# Swapping side chains on a minibinder against a UbiC-associated domain

The target is a UbiC transcription regulator-associated domain-containing protein from Liquorilactobacillus, possibly just one domain of it. The site spans a short helix near its N-terminus, neighbouring strands and a C-terminal loop. The binder has 94 residues in three helices and meets the site mainly through helix 1.

Target sequence: MLRYPDVRSFSKVARESGFIPSVKIFDISQMETPEELVDEIGKRSLFVKRLYLLDGEPIMLENNYLPLPQFKDITEEDVAGSLYETFYKKYEIKKLVSKKTIISISLCNVEQSRIFEKSVGFPLFFLDTVITDEKGDIVQIGKQYIVSDRYEFSI

Starting binder: ELSEFDRIREDFYKVAILSAEFNRNVRRLFRSRDGEEQVRYFERMERILRRLEEMYERNERFRPILEYFIKEARRNLDKAYERILENAEEERRR

Folding the sequences together gives this model.
């Protein structure tokens, strides 16, 4: 049982909606920050890639970029849990603010096609979120790809 | 206190989750040959649709996408009902 309040993450919203969320970690690595993000989070980033499932079925793939060296000590155990809780307890970041959230459409690439069992080019909801601490320093850039599942009958 | 962007993201998560779960129940209903299972999936679809309709009434920002999902969900409920009746006829003949 969790004692700490969480910012309403995808998993918390799913659980409050009556579904059973789970997370699979695909990658935790330090990398050169993608060129388009360097101005926001610097030259080096911690990359965290997770797959979210509802009742065992894939629903969201999440790519998070955290500035380095600030977050070099984040562990696999931290990533398996709540990153927001890790920021609060381990890094004493008491308030997180979404500075920007963009909601748009992205097209399945080959990897996403295999994961979501959709054709390459299938539309996904895409969320691009910039999160800061109370001082306005960027803590995380998150890129989330959510199945936009449209039901089709095969007759 | 949550920022406006946090509230938008959380609301969008709920829209996406409910839509995905509705479609999951549609797929399961059409693949089932057991009338009692089909009725359970149908009832779950009805409950999810009511939740989408409640969001539509309260959530001006996402009304266009909710309107689309609700229209599709109603159409799929009608087809699911027809499938249940069709399966009931098939079971009688077995």
């Amino acid at each position: 049982m969790l004692r700490y309040p969480d910012v309403r993450s995808f998993s918390k919203v799913a659980r409050e909606s009556g579904f059973i969320p789970s997370v699979k970690i695909f990658d935790i690595s330090q990398m050169e920050t993608p060129e388009e993000l360097v101005d926001e989070i610097g030259k080096r980033s911690l990359f965290v890639k997770r797959l979210y499932l509802l009742d065992g079925e894939p629903i969201m793939l999440e790519n998070n970029y955290l500035p380095l060296p600030q977050f070099k000590d984040i562990t696999e155990e931290d990533v398996a849990g709540s990153l927001y809780e890790t920021f609060y307890k381990k890094y004493e970041i008491k308030k997180l603010v979404s500075k920007k959230t963009i909601i748009s459409i992205s097209l399945c690439n080959v990897e996403q096609s295999r994961i979501f069992e959709k054709s390459v080019g299938f539309p996904l909801f895409f969320l691009d979120t910039v999160i800061t601490d109370e001082k306005g320093d960027i803590v995380q850039i998150g890129k989330q790809y959510i199945v936009s599942d449209r039901y089709e009958f095969s007759i | 206190e949550l920022s406006e962007f946090d509230r938008i993201r959380e609301d969008f998560y709920k829209v996406a989750i409910l839509s995905a779960e509705f479609n999951r129940n549609v797929r399961r209903l059409f693949r089932s040959r057991d009338g009692e299972e089909q009725v359970r999936y149908f009832e779950r679809m009805e409950r999810i649709l009511r939740r989408l309709e409640e969001m539509y009434e309260r959530n001006e920002r996402f009304r266009p996408i909710l309107e689309y999902f609700i229209k599709e969900a109603r159409r799929n409920l009608d087809k699911a009902y027809e499938r249940i009746l069709e399966n009931a006829e098939e079971e009688r003949r077995r």

All structures and binding outcomes here are computer predictions, not measurements. Each trial is compared with the baseline, the best design so far. Swaps are always in the binder, and target residues are labelled as such.

## Trial 1: F69H and N76M

In helix 3, F69 rests on target F125, and N76 grazes target Y151. Swapping both is predicted to be neutral. H69 gives up the F125 contact, while M76 settles against target Y151 and F153, so one nonpolar contact may offset another.

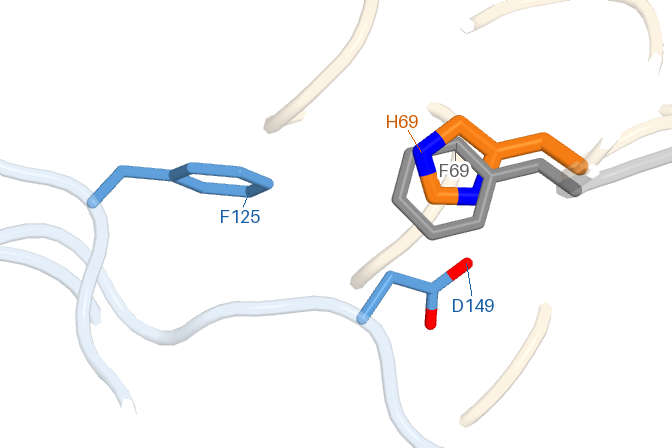
F69H near target F125 and D149, with the old side chain gray, the new one orange and target residues blue. In every panel, a dashed line is a polar contact in that particular model; a bond that most other predictions lack is treated as absent in the text.

## Trial 2: L2A and R24H

L2, in the N-terminal loop, has no lasting target contact, while R24 in helix 1 forms salt bridges with target D55 and E57. The variant is inferior by the score. The binder shifts, and H24 lies against target F19. Removing a positive charge beside these acids may be the cost, though L2A is not tested separately.

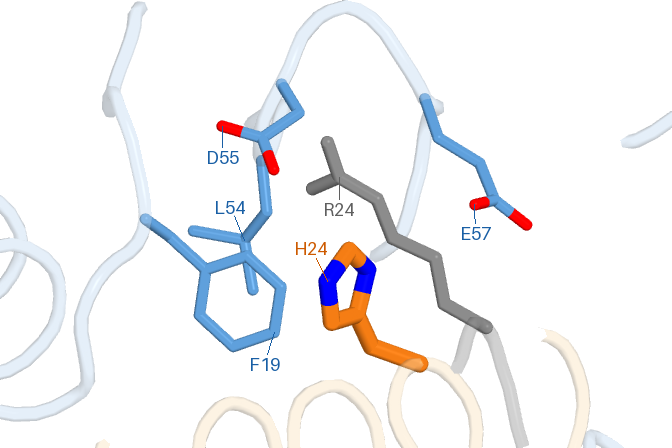
R24H with target F19, L54, D55 and E57.

## Trial 3: I8M and N76Q

I8 in helix 1 brushes target I103, as N76 does target Y151. The score is essentially unchanged. The longer M8 packs against target T101 and I103, and Q76 makes no stable contact. Extra contact evidently need not bring a predicted gain.

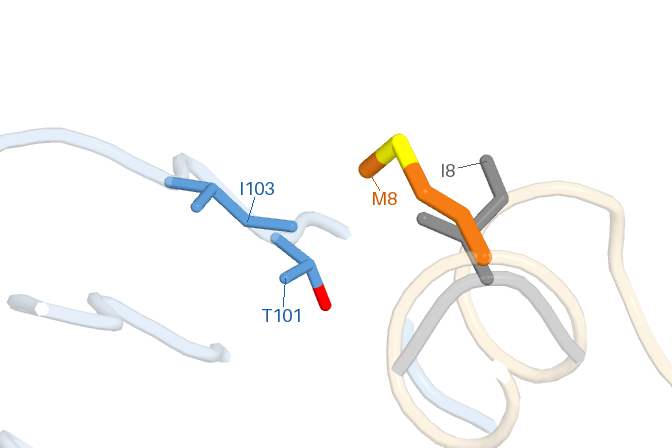
I8M beside target T101 and I103.

## Trial 4: I17M and R27I

In helix 1, I17 nestles among target F10, V13, A14, F19 and L54, while R27 pairs with target E57 and leans on target Y151. The prediction is neutral. The binder moves, but M17 keeps the same hydrophobic neighbours and adds target S17. I27 loses the salt bridge, which therefore seems dispensable here.

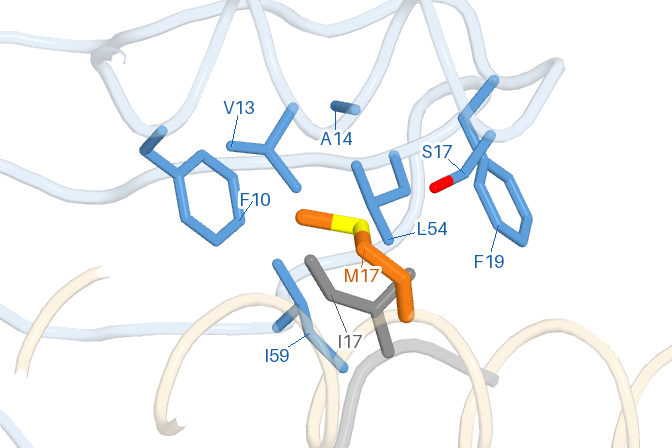
I17M among target F10, V13, A14, S17, F19, L54 and I59.

## Trial 5: A20S

A20 in helix 1 only skims target I59 and V147. Serine brings neither predicted gain nor loss. It skims the same residues, suggesting room for a hydroxyl but no useful partner for it.

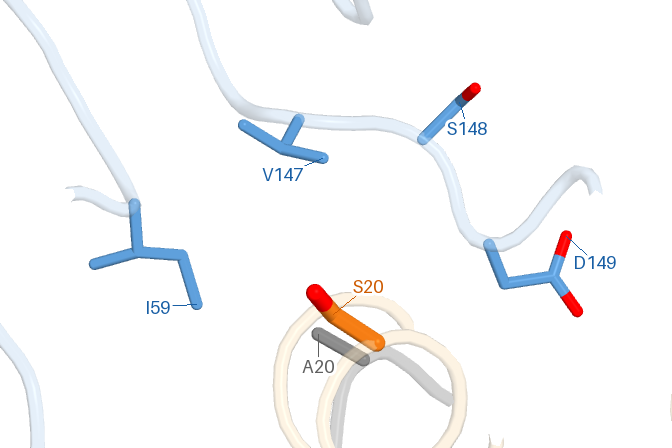
A20S near target I59, V147, S148 and D149.

## Trial 6: E1V and F62L

The terminal E1 grazes target K95, and F62 in helix 3 sits against target I103. These swaps are predicted to be neutral. Neither replacement stays in touch with the target, so the original contacts probably contribute little.

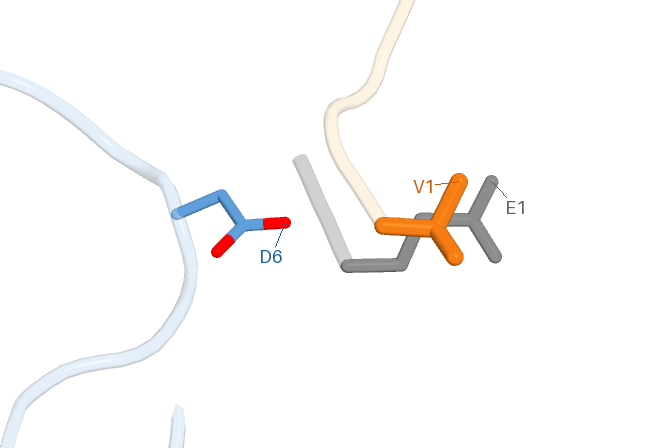
E1V with target D6.

## Trial 7: F5Y and R24K

F5 in helix 1 lies along target S98, K99 and K100, and R24 pairs with target D55 and E57. The variant scores level with the baseline. Y5 keeps the ring's contacts and adds target T101. K24 loses the salt bridges but hydrogen-bonds to the backbone of target L54. Together with trial 2, this suggests that a long, positive side chain matters more here than a particular ion pair.

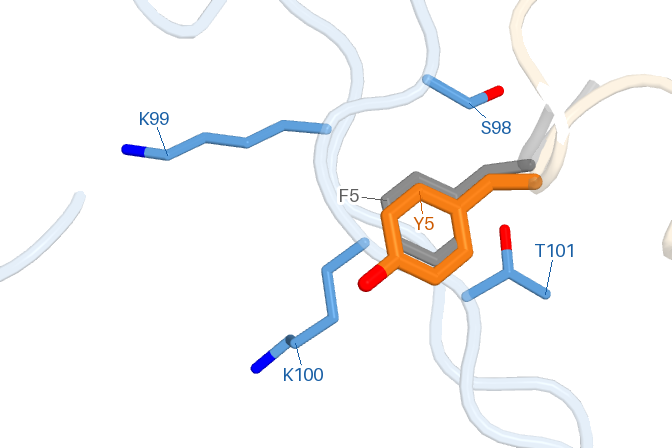
F5Y along target S98, K99, K100 and T101.

## Trial 8: E21T and R51L

E21 in helix 1 touches target F19 and L54, close to the like charge of target D55. R51 in helix 2 hydrogen-bonds to the backbone of target S17. No predicted change follows. T21 keeps the F19 contact, and L51 cannot make the bond. Binder R47 now bonds to that backbone, perhaps compensating.

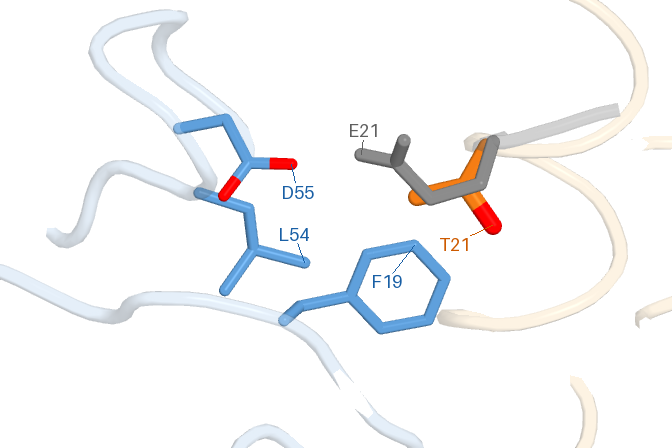
E21T beside target F19, L54 and D55.

## Trial 9: Y13F and V26Y

In helix 1, Y13 hydrogen-bonds to target Q144 and packs among target S9, F10, V13, L127 and I146. V26 touches target F153. The pair is predicted to be neutral. The binder repositions, with F13 against target F10, Y52 and M60, and Y26 out of contact. New ring packing may make up for the missing hydroxyl.

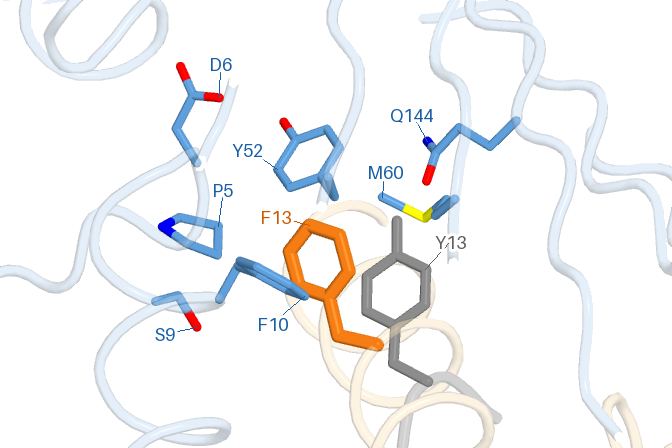
Y13F with target P5, D6, S9, F10, Y52, M60 and Q144.

## Trial 10: S19Y and E21I

S19 in helix 1 brushes target D149, and E21 rests on target F19 and L54. The result is a predicted loss. Y19 reaches target F125, and I21 adds target S17, but the binder shifts and its Y13 leaves target V13 and L127. Since threonine was tolerated at 21, the bulky tyrosine is a plausible cause, although neither swap is isolated.

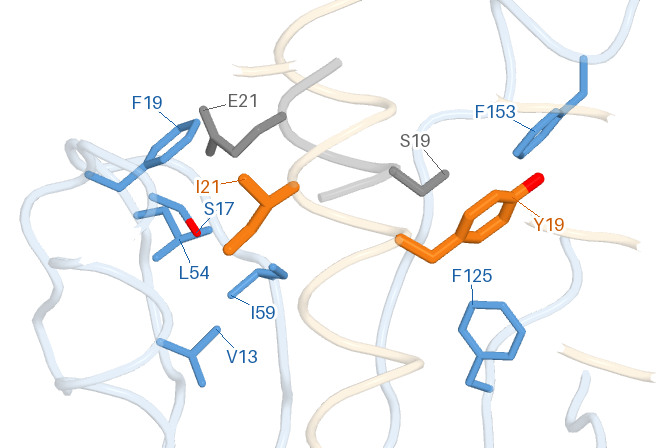
E21I and S19Y with target V13, S17, F19, L54, I59, F125 and F153.

## Trial 11: F12W and N23S

In helix 1, F12 packs against target I103, F125 and L127, and N23 against target Y151. This variant is superior by the score and becomes the baseline. W12 spreads across target M60, F125, F126, L127, Q144 and I146, and hydrogen-bonds to Q144. S23 bonds to the backbone of target R150. The binder shifts, bringing its F5 onto target Y84 and I131.

Tryptophan's broad ring and NH donor seem well suited to a hydrophobic surface containing a glutamine, but either swap could be responsible.

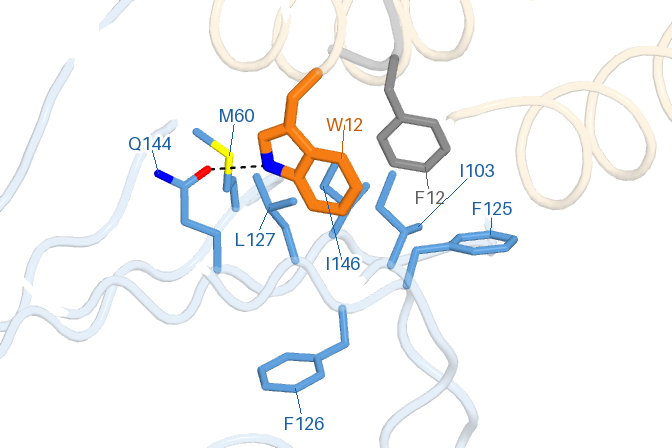
F12W among target M60, I103, F125, F126, L127, Q144 and I146.

## Trial 12: F5R and R75I

F5 now sits among target Y84, L96, S98 and I131, while R75 in helix 3 grazes target Y151. The swaps are predicted to be strongly deleterious. No reliable binding arrangement emerges, so new contacts cannot be assigned. Tyrosine was tolerated at 5 earlier, and trading a ring for a charge in this largely nonpolar patch is a likely cause. R75I may also contribute.

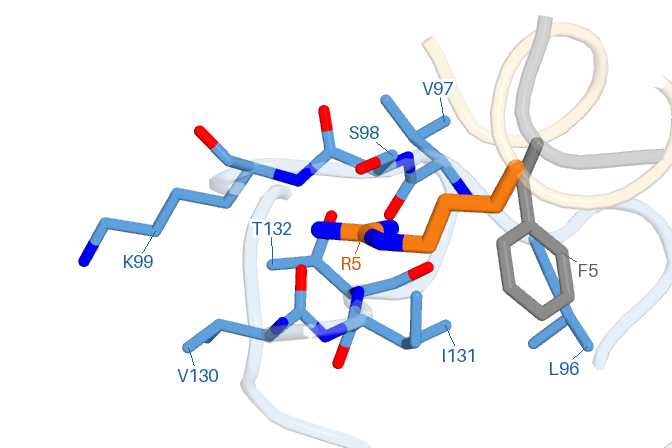
F5R laid onto the baseline's pose, with target L96, V97, S98, K99, V130, I131 and T132.

## Trial 13: S3T and R9Q

S3 in the N-terminal loop has no persistent partner, and R9 in helix 1 packs against and hydrogen-bonds to target Y84. The pair gives a predicted gain, and both swaps enter the baseline. T3 touches target K95, while Q9 bonds to target Q144. A shorter, neutral amide may suit this spot better than arginine, though the two effects cannot be separated.

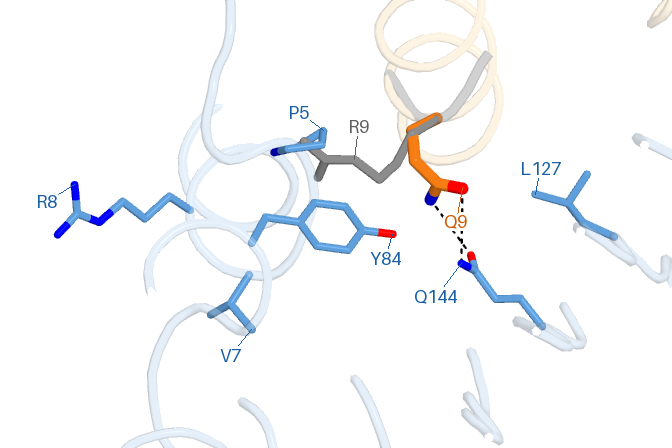
R9Q with target P5, V7, R8, Y84, L127 and Q144.

## Trial 14: A20N and R27Y

In this baseline, A20 touches target F19, and R27 touches target F153. The variant is predicted to be deleterious. N20 packs against target L54 and I59 and bonds to the backbone of target V147, while Y27 lies on target Y151. Binder F22 and S23 both lose their packing on that tyrosine. Serine at 20 and isoleucine at 27 were tolerated in the starting design, so these larger replacements may crowd the interface.

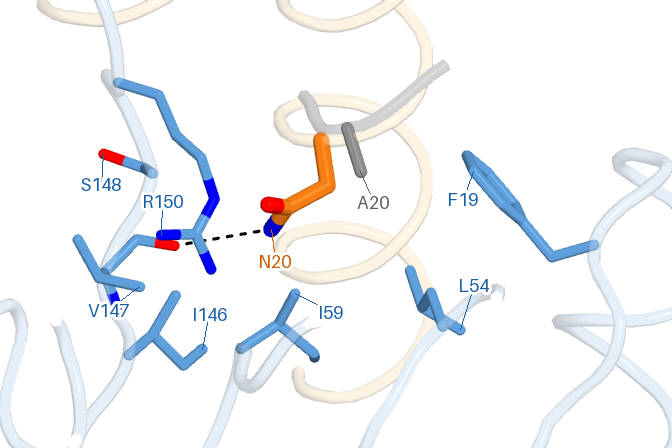
A20N with target F19, L54, I59, I146, V147, S148 and R150.

## Trial 15: L52A

L52 in helix 2 has no regular contact with the target. Trimming it to alanine brings a large predicted gain, and the swap is kept. A52 does not engage the target either, so its own contacts cannot explain the result. Elsewhere, binder V15 now packs against target F125, and binder S19 bonds to the backbones of target V147 and S148. Altered packing within the binder may let helix 1 seat better.

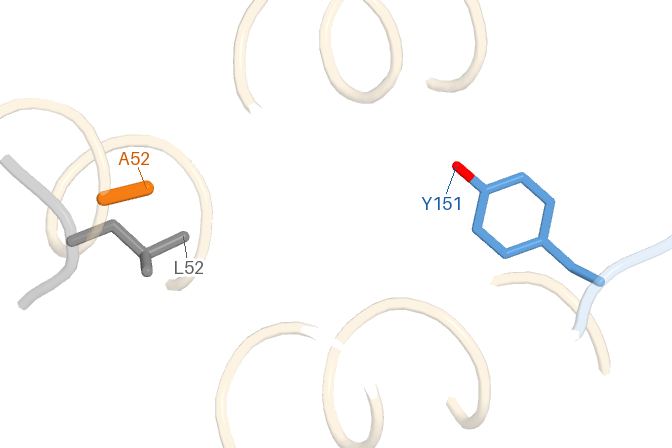
L52A with target Y151.

## What this target wants from a binder

The best design carries S3T, R9Q, F12W, N23S and L52A. It is far superior to the start by the score, and its interface is predicted with confidence.

Final binder: ELTEFDRIQEDWYKVAILSAEFSRNVRRLFRSRDGEEQVRYFERMERILRRAEEMYERNERFRPILEYFIKEARRNLDKAYERILENAEEERRR

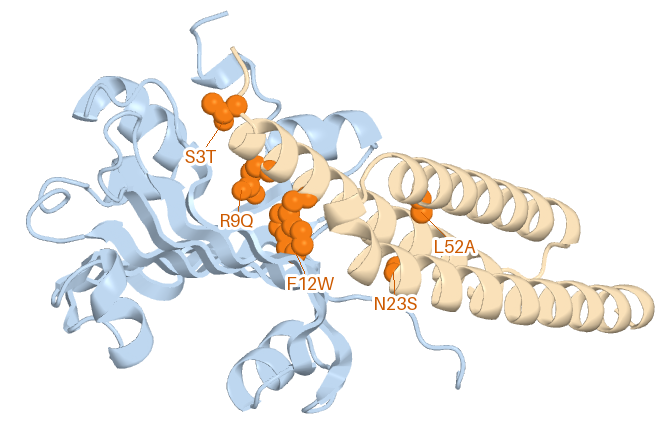
The final complex, with the target pale blue, the binder pale orange and side chains changed from the start as orange spheres.

The predictions favor a hydrophobic face on helix 1, with an aromatic at 5 against target Y84, L96 and I131, and tryptophan at 12 spanning target M60, F125, L127 and I146. An aromatic at 13 and an aliphatic side chain at 17 cover the area around target F10. Binder I65, Y68 and F69 add packing on target F125, while F22, V26 and F30 cover target Y151 and F153.

The favored design also uses modest polar side chains for hydrogen bonds: Q9 to target Q144, and serines at 19 and 23 to the target backbone at V147, S148 and R150. It keeps a long, positive residue at 24 and benefits from alanine at 52, away from the interface.

The predictions caution against a charge at 5, bulk at 19 or 20, histidine at 24 and tyrosine at 27. Each warning comes from a paired swap, so each remains an inference.